# Nanobody edits against a halobacterial histone acetyltransferase

Target, a histone acetyltransferase from Halobacteria: MTRRLPLPDVRPTQLYISSEKLEGVLDWFDFDEPNGDPLPAFEHEGTWYLSDGHTRAVAAVLAGAETLQIRRDEHVREEYDFDAYLTCIEWCDDAGVETVRDLIGRVVEPETFEERWSERCQSIHE

Starting nanobody: QVQLVESGGGLVQAEGSLRLSCLVSGDDISDDAMGWYRQAPGKQREFVARINAIFSTIYADSVRGRFTISKDNSKKTLYLQMGSLQPEDTAVYYCRLEPYHDYWGQGTQVTVSS

Structure prediction before any mutation:
């Protein structure tokens, strides 16, 4: 099921955006149709969170979107380690990253993304 | 243009091991979910394993405990370490970059002999 939510009603689970990934997304992104394919998300305690597609969401915001089109990601609660996502939510809350717009100021070089985000996520599973 | 190229397939004896690689070019994979699928002759393509952007993993029941998915964002490469291989694992293995453009590789053949 697909739904369209106001930008503030969809929260991130990622603290940074890789500049290399953003460049790649912007090469193919349709700025005239910023809500093309729905973004995967899950609901937790009455709030919707992105499970994937954060760079596409940033591209949509840069294109002027005020809403995001999402779909339920059934894997998050049923198959993935849901506690890992809860940890990411806490990290975003602690950093004041509450909406996708907050990620615009968090675009970093790929090496920094790996150091500050990917390695941190890997530590959850060690 | 985004391209996915699988490698590392081949002929191996039962109980053997192989490591498949999938090199992605034309994109950064750091915050993408990626997966492996396989297709045996005359069968539908089936899910094998998936890893998401926060490194959480899912495995099909038939491979759990024998296969390990991983990815290296800096090398733009997805891996599948396959152990305890059986003849029923014989298939063409495909990597997939998800979710929004649904990019697939051309596949690499794995053949497990008894």

Every structure and binding effect described here is computed rather than measured.

## 1. Variant D32E/F55N

In the binder's CDR1, D32 forms a salt bridge with target K21 near the like-charged target D52. In CDR2, F55 rests against target S118 and Q122, with a backbone hydrogen bond to H125. The variant's predicted affinity falls sharply. E32 keeps both charge interactions, while N55 only hydrogen-bonds to target Q122. Lost aromatic packing is a plausible cause, although neither edit is isolated.

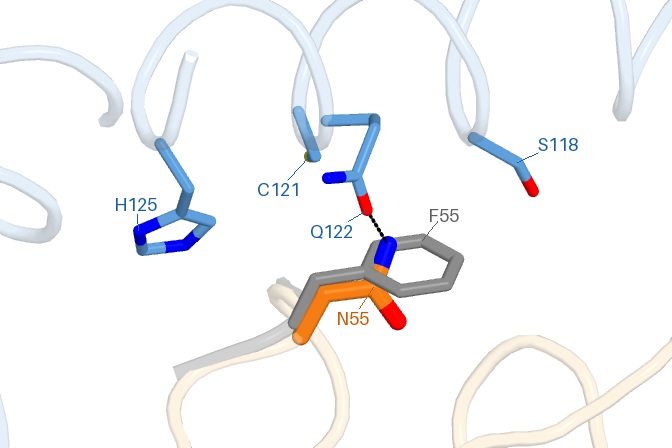
F55N near target S118, Q122 and H125, with the old side chain gray, the new one orange and target residues blue. These views use one predicted model apiece and draw its polar contacts as dashes; the text follows the consensus of the predictions, so the two can differ.

## 2. Variant I54F/H101I

Binder I54 sits among target A84, Y85, C88 and C121, and H101 in CDR3 touches target W28. The edits are predicted to disfavor binding. F54 keeps the same neighbors, but binder F55 loses target S118 and H125, suggesting that the larger ring crowds the loop. I101 contacts target D37 instead of W28.

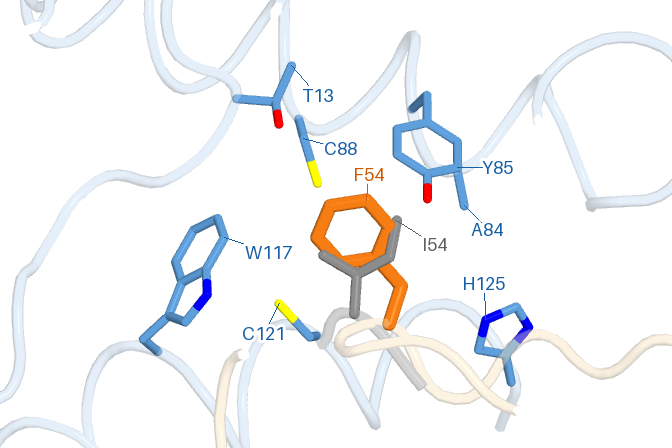
I54F among target A84, Y85, C88 and C121.

## 3. Variant S56H/I58K

In CDR2, S56 touches target Y80, and I58 lies against target H75, E79 and Y80. The pair appears highly detrimental to modelled binding. The variant cannot be placed reliably on the target, so contacts offer no explanation.

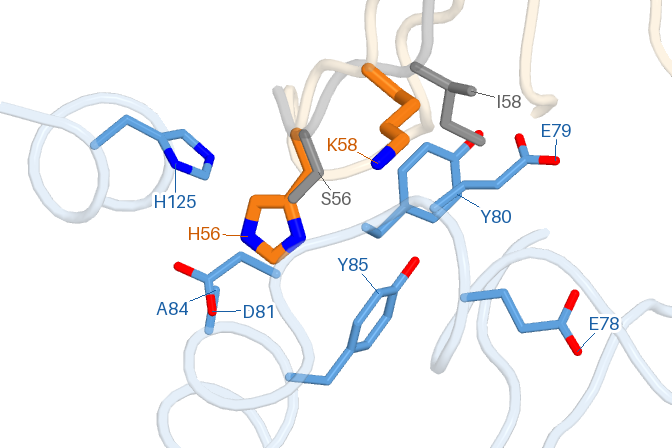
S56H/I58K near target E79, Y80 and H125.

## 4. Variant F55L/S56I

Binder F55 contacts target S118, Q122 and H125, while S56 meets target Y80. Relative to the parent sequence, predicted binding deteriorates. L55 retains only target S118, and I56 reaches target A84 and Y85. The binder shifts, breaking CDR1 polar contacts with target S18 and K21, which may account for the decline.

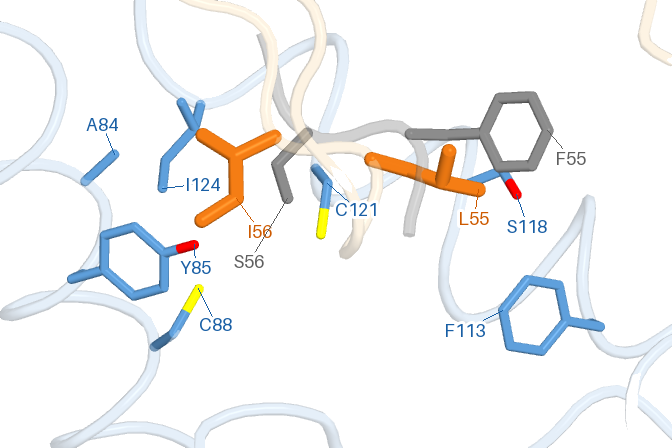
F55L/S56I near target A84, Y85 and S118, with the old binder overlaid on the new pose.

## 5. Variant F55H/P99S

Binder F55 lies against target S118 and Q122, while P99 in CDR3 only grazes target D52, R56 and R71. Predicted affinity is roughly maintained, and the parent sequence stays unchanged. H55 keeps target Q122 and the backbone bond to H125, and S99 hydrogen-bonds to target K21. A flat ring may suffice at position 55, or the edits may offset each other.

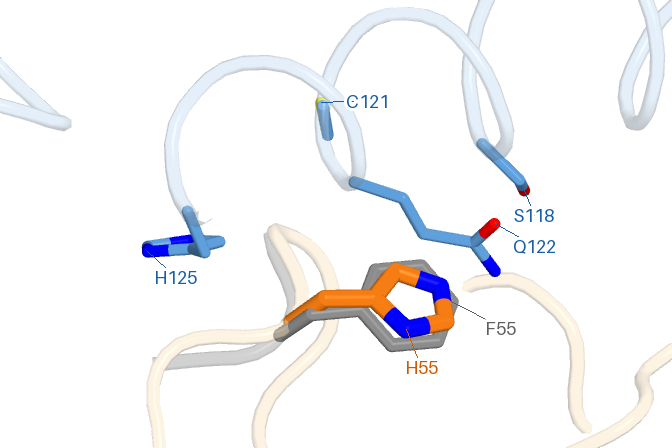
F55H beside target S118, Q122 and H125.

## 6. Variant A33S/I58F

A33 in CDR1 scarcely reaches target D52, and binder I58 contacts target H75, E79 and Y80. The edits favor computed binding, and this variant becomes the parent sequence. S33 hydrogen-bonds to target D52, and F58 lies against target E79 and Y80. Binder R50 gains a salt bridge to target E79 and packing against Y80, while binder S56 gains a backbone bond to target H125. Both the new polar contact and a better-seated CDR2 may contribute.

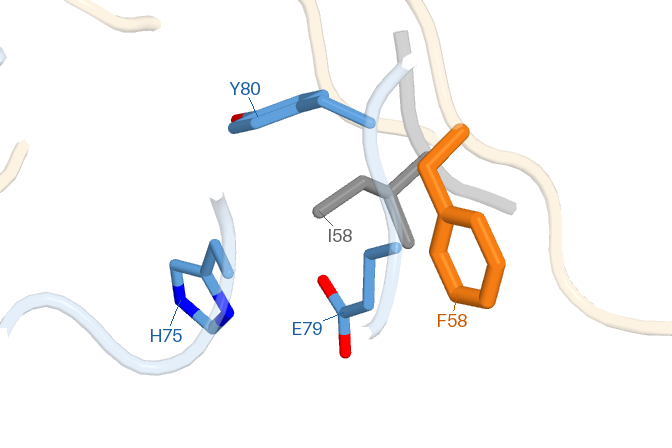
I58F beside target H75, E79 and Y80.

## 7. Variant R50W/S56F

R50 in CDR2 pairs with target E79 and touches H75 and Y80, while binder S56 contacts target Y80 and H125. The edits appear strongly detrimental to predicted binding. W50 finds no stable partner, F56 meets target A84, Y85 and H125, and binder D28 loses target K21. The added bulk probably cannot replace the salt bridge.

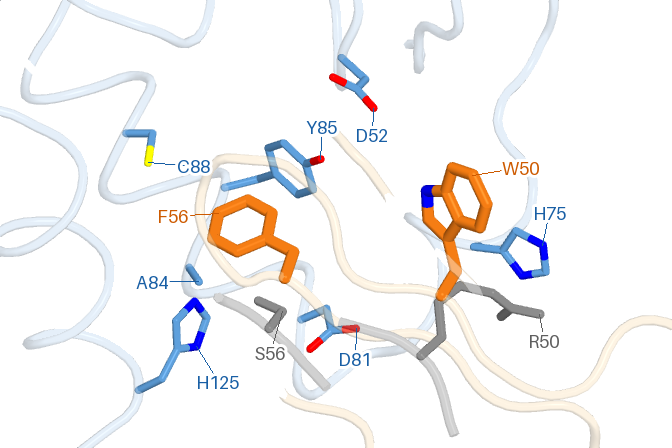
R50W/S56F near target H75, A84, Y85 and H125.

## 8. Variant S30Y/T57R

S30 in CDR1 rests on target F113, and T57 in CDR2 brushes target E79 and Y80. Compared with the parent sequence, modelled binding weakens. Y30 adds contact with target S18, while R57 remains peripheral. Binder D28 loses its hydrogen bond to target S18, possibly displaced by the tyrosine, and binder Y100 loses target W28.

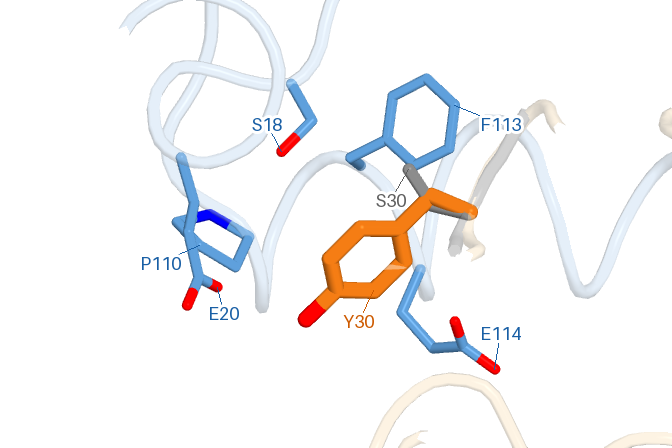
S30Y near target S18 and F113.

## 9. Variant R50Q/T57L

Binder R50 engages target H75, E79 and Y80, whereas T57 only skirts the latter two. The variant's expected affinity decreases. Q50 hydrogen-bonds to target Y80, and L57 stays marginal. Neutral glutamine cannot form the salt bridge with target E79, a likely reason for the loss.

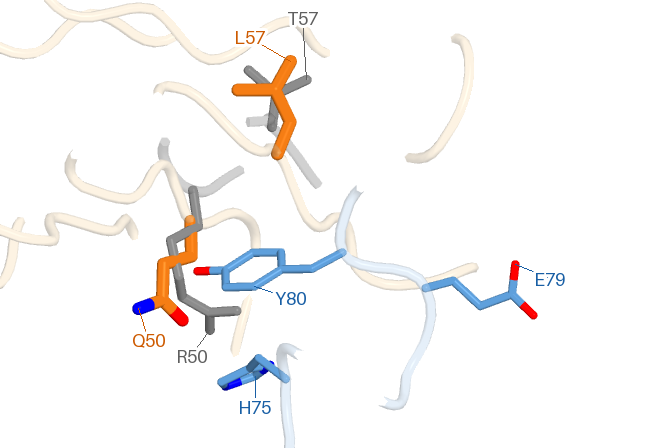
R50Q/T57L beside target H75, E79 and Y80.

## 10. Variant R50H/I51Y

Binder R50 bridges to target E79, and its neighbor I51 has only glancing contact with target Y80. These edits are predicted to disfavor binding heavily. No dependable bound arrangement emerges, leaving the structural cause unresolved.

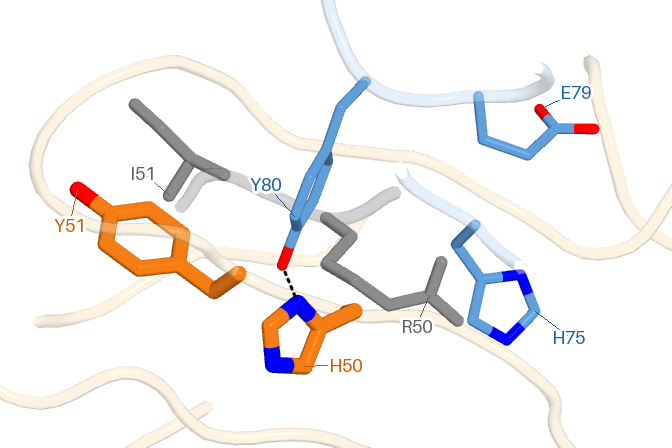
R50H/I51Y near target H75, E79 and Y80.

## 11. Variant I54L/F58W

Binder I54 nestles among target A84, Y85, C88 and C121, and F58 covers target E79 and Y80. The pair appears detrimental to computed binding. L54 loses target C121, and W58 loses target Y80. Both side chains remain hydrophobic, so shape probably matters at one or both sites.

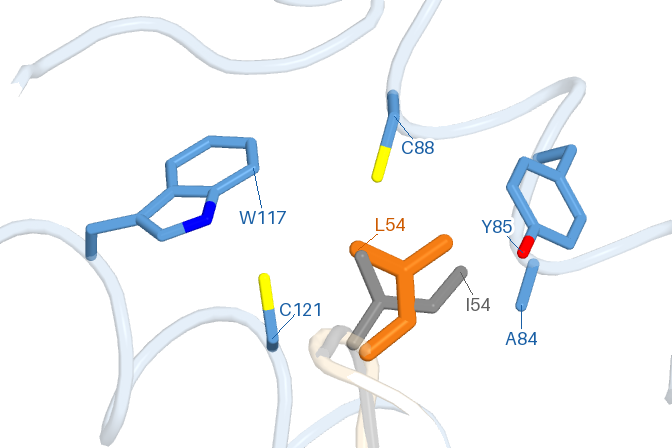
I54L among target A84, Y85, C88 and C121.

## 12. Variant S56T/P99A

Binder S56 touches target Y80 and has a backbone bond to H125, while binder P99 now rests against target D52. Predicted binding improves over the parent sequence, and both edits carry forward. T56 contacts target Y80 and D81, and A99 only grazes target K21. Threonine's extra methyl group may improve the fit, but hydrogen bonds to target Q14, D52 and H125 disappear, so the contacts do not fully explain the gain.

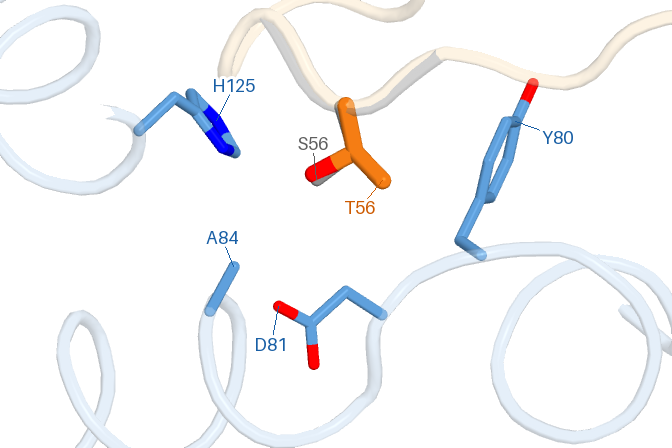
S56T beside target Y80, D81 and H125.

## 13. Variant D28N/H101R

D28 in CDR1 hydrogen-bonds to target S18 and lies against K21 and the like-charged E20. Binder H101 now has no consistent partner. The variant's predicted affinity increases, and it becomes the parent sequence. N28 hydrogen-bonds to target E20, binder S30 gains a hydrogen bond to target E114, and R101 remains unengaged. Replacing charge repulsion with an amide hydrogen bond is the likeliest explanation, though R101 could add longer-range attraction to this acidic target.

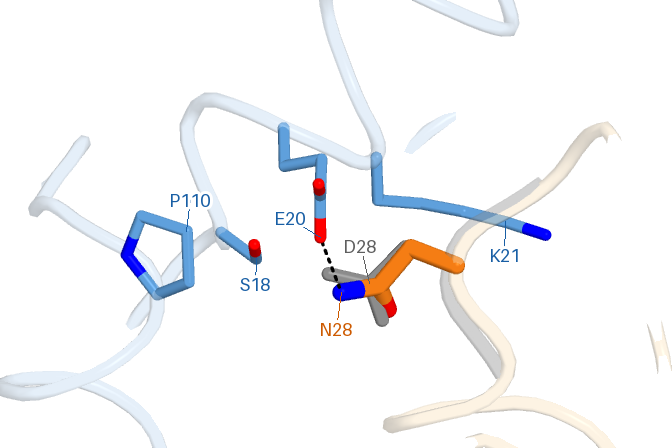
D28N beside target S18, E20 and K21.

## 14. Variant R50I/Y100F

Binder R50 contacts target H75, E79 and Y80, and Y100 in CDR3 leans on target W28 and R56. The edits disfavor modelled binding. I50 keeps only target Y80, and F100 only target W28. Removing the charge, the hydroxyl or both may be responsible.

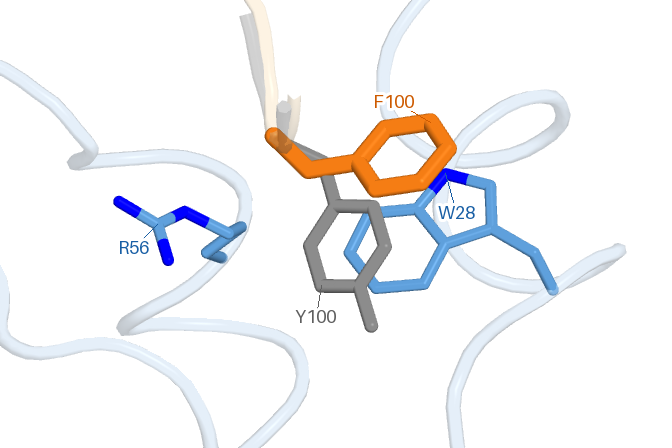
Y100F beside target W28 and R56.

## 15. Variant D27P/D32F

In CDR1, D27 and D32 both form salt bridges with target K21. Replacing them appears severely detrimental to predicted binding. P27 merely brushes target E20, F32 lies against target K21, and binder N28 loses its packing on both. The lysine seems to need acidic partners, and proline may also distort the loop.

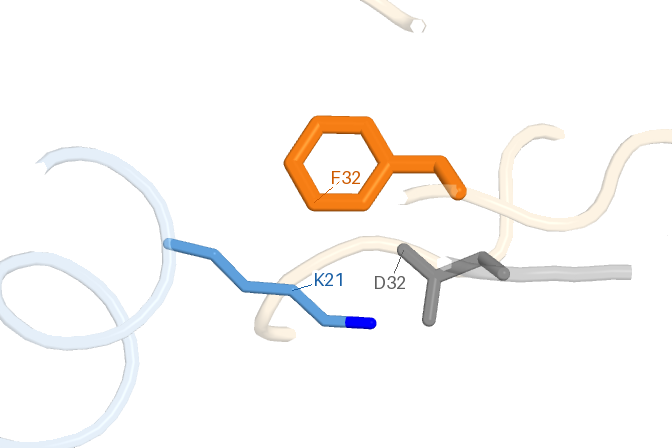
D32F beside target K21.

## 16. Variant S33A/R50N

Binder S33 now has only slight contact with target D52, while R50 engages target H75, E79 and Y80. Against the parent sequence, computed binding deteriorates. A33 makes no lasting contact, and N50 hydrogen-bonds to target Y80. As with glutamine, a neutral amide seems a poor substitute for arginine's charge and reach.

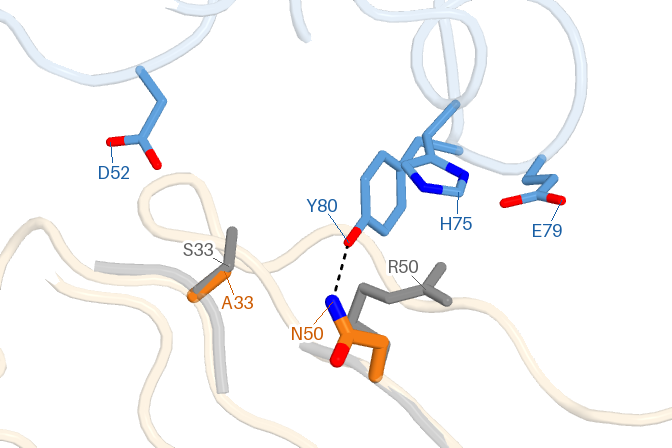
S33A/R50N near target D52, H75, E79 and Y80.

## 17. Variant S30Y/Y100F

Binder S30 touches target F113 and hydrogen-bonds to E114, and binder Y100 contacts target W28 and R56. Predicted affinity drops steeply. Y30 lies against target S18, F113 and E114 and hydrogen-bonds to E20 instead, while F100 loses target R56. The bulkier residue's added contacts apparently fail to offset these losses, though neither edit is tested alone.

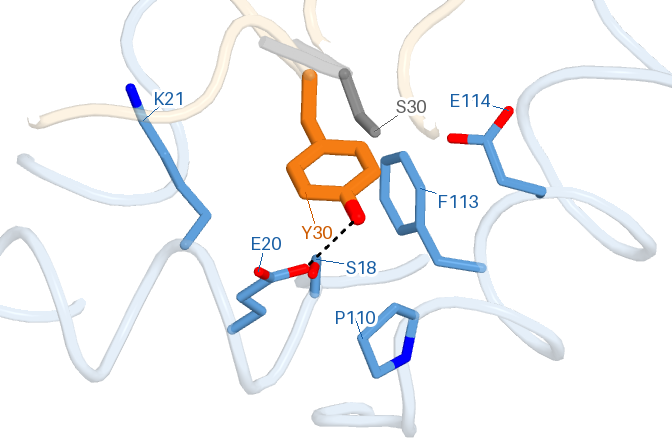
S30Y among target S18, E20, F113 and E114.

## Final design

The best design is variant 13, which carries D28N/A33S/S56T/I58F/P99A/H101R and is predicted to bind far better than the starting nanobody.

Final sequence: QVQLVESGGGLVQAEGSLRLSCLVSGDNISDDSMGWYRQAPGKQREFVARINAIFTTFYADSVRGRFTISKDNSKKTLYLQMGSLQPEDTAVYYCRLEAYRDYWGQGTQVTVSS

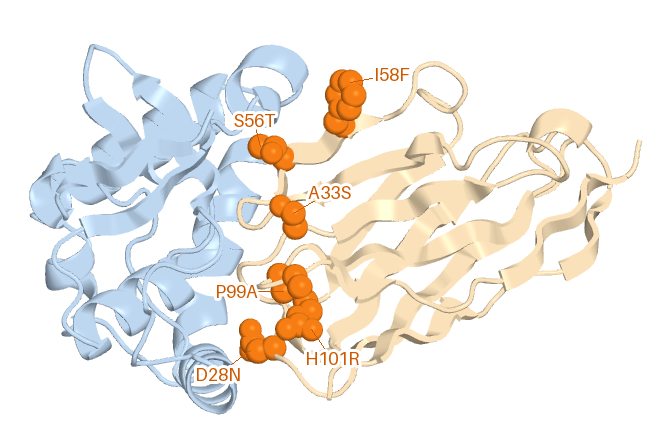
The final complex, with the target pale blue, the binder pale orange and side chains that differ from the start as orange spheres.

## What the target wants from a binder

Because every variant pairs two edits, preferences at single positions are inferences. In CDR1, the predictions favor acidic D27 and D32 around target K21, neutral N28 beside target E20, and small, polar S30 against target F113 and E114. Framework residues N73 and K76, never edited, add polar contacts with target E114, S118 and E20.

In CDR2, they favor R50 paired with target E79, I54 in the patch formed by target A84, Y85, C88 and C121, and a ring at position 55 against target Q122. Compact T56 and aromatic F58 both pack against target Y80. In CDR3, they favor Y100 spanning target W28 and R56.

The predictions argue against replacing binder R50, removing the acidic partners of target K21, reshaping binder I54, or placing bulky side chains at binder positions 30 and 56.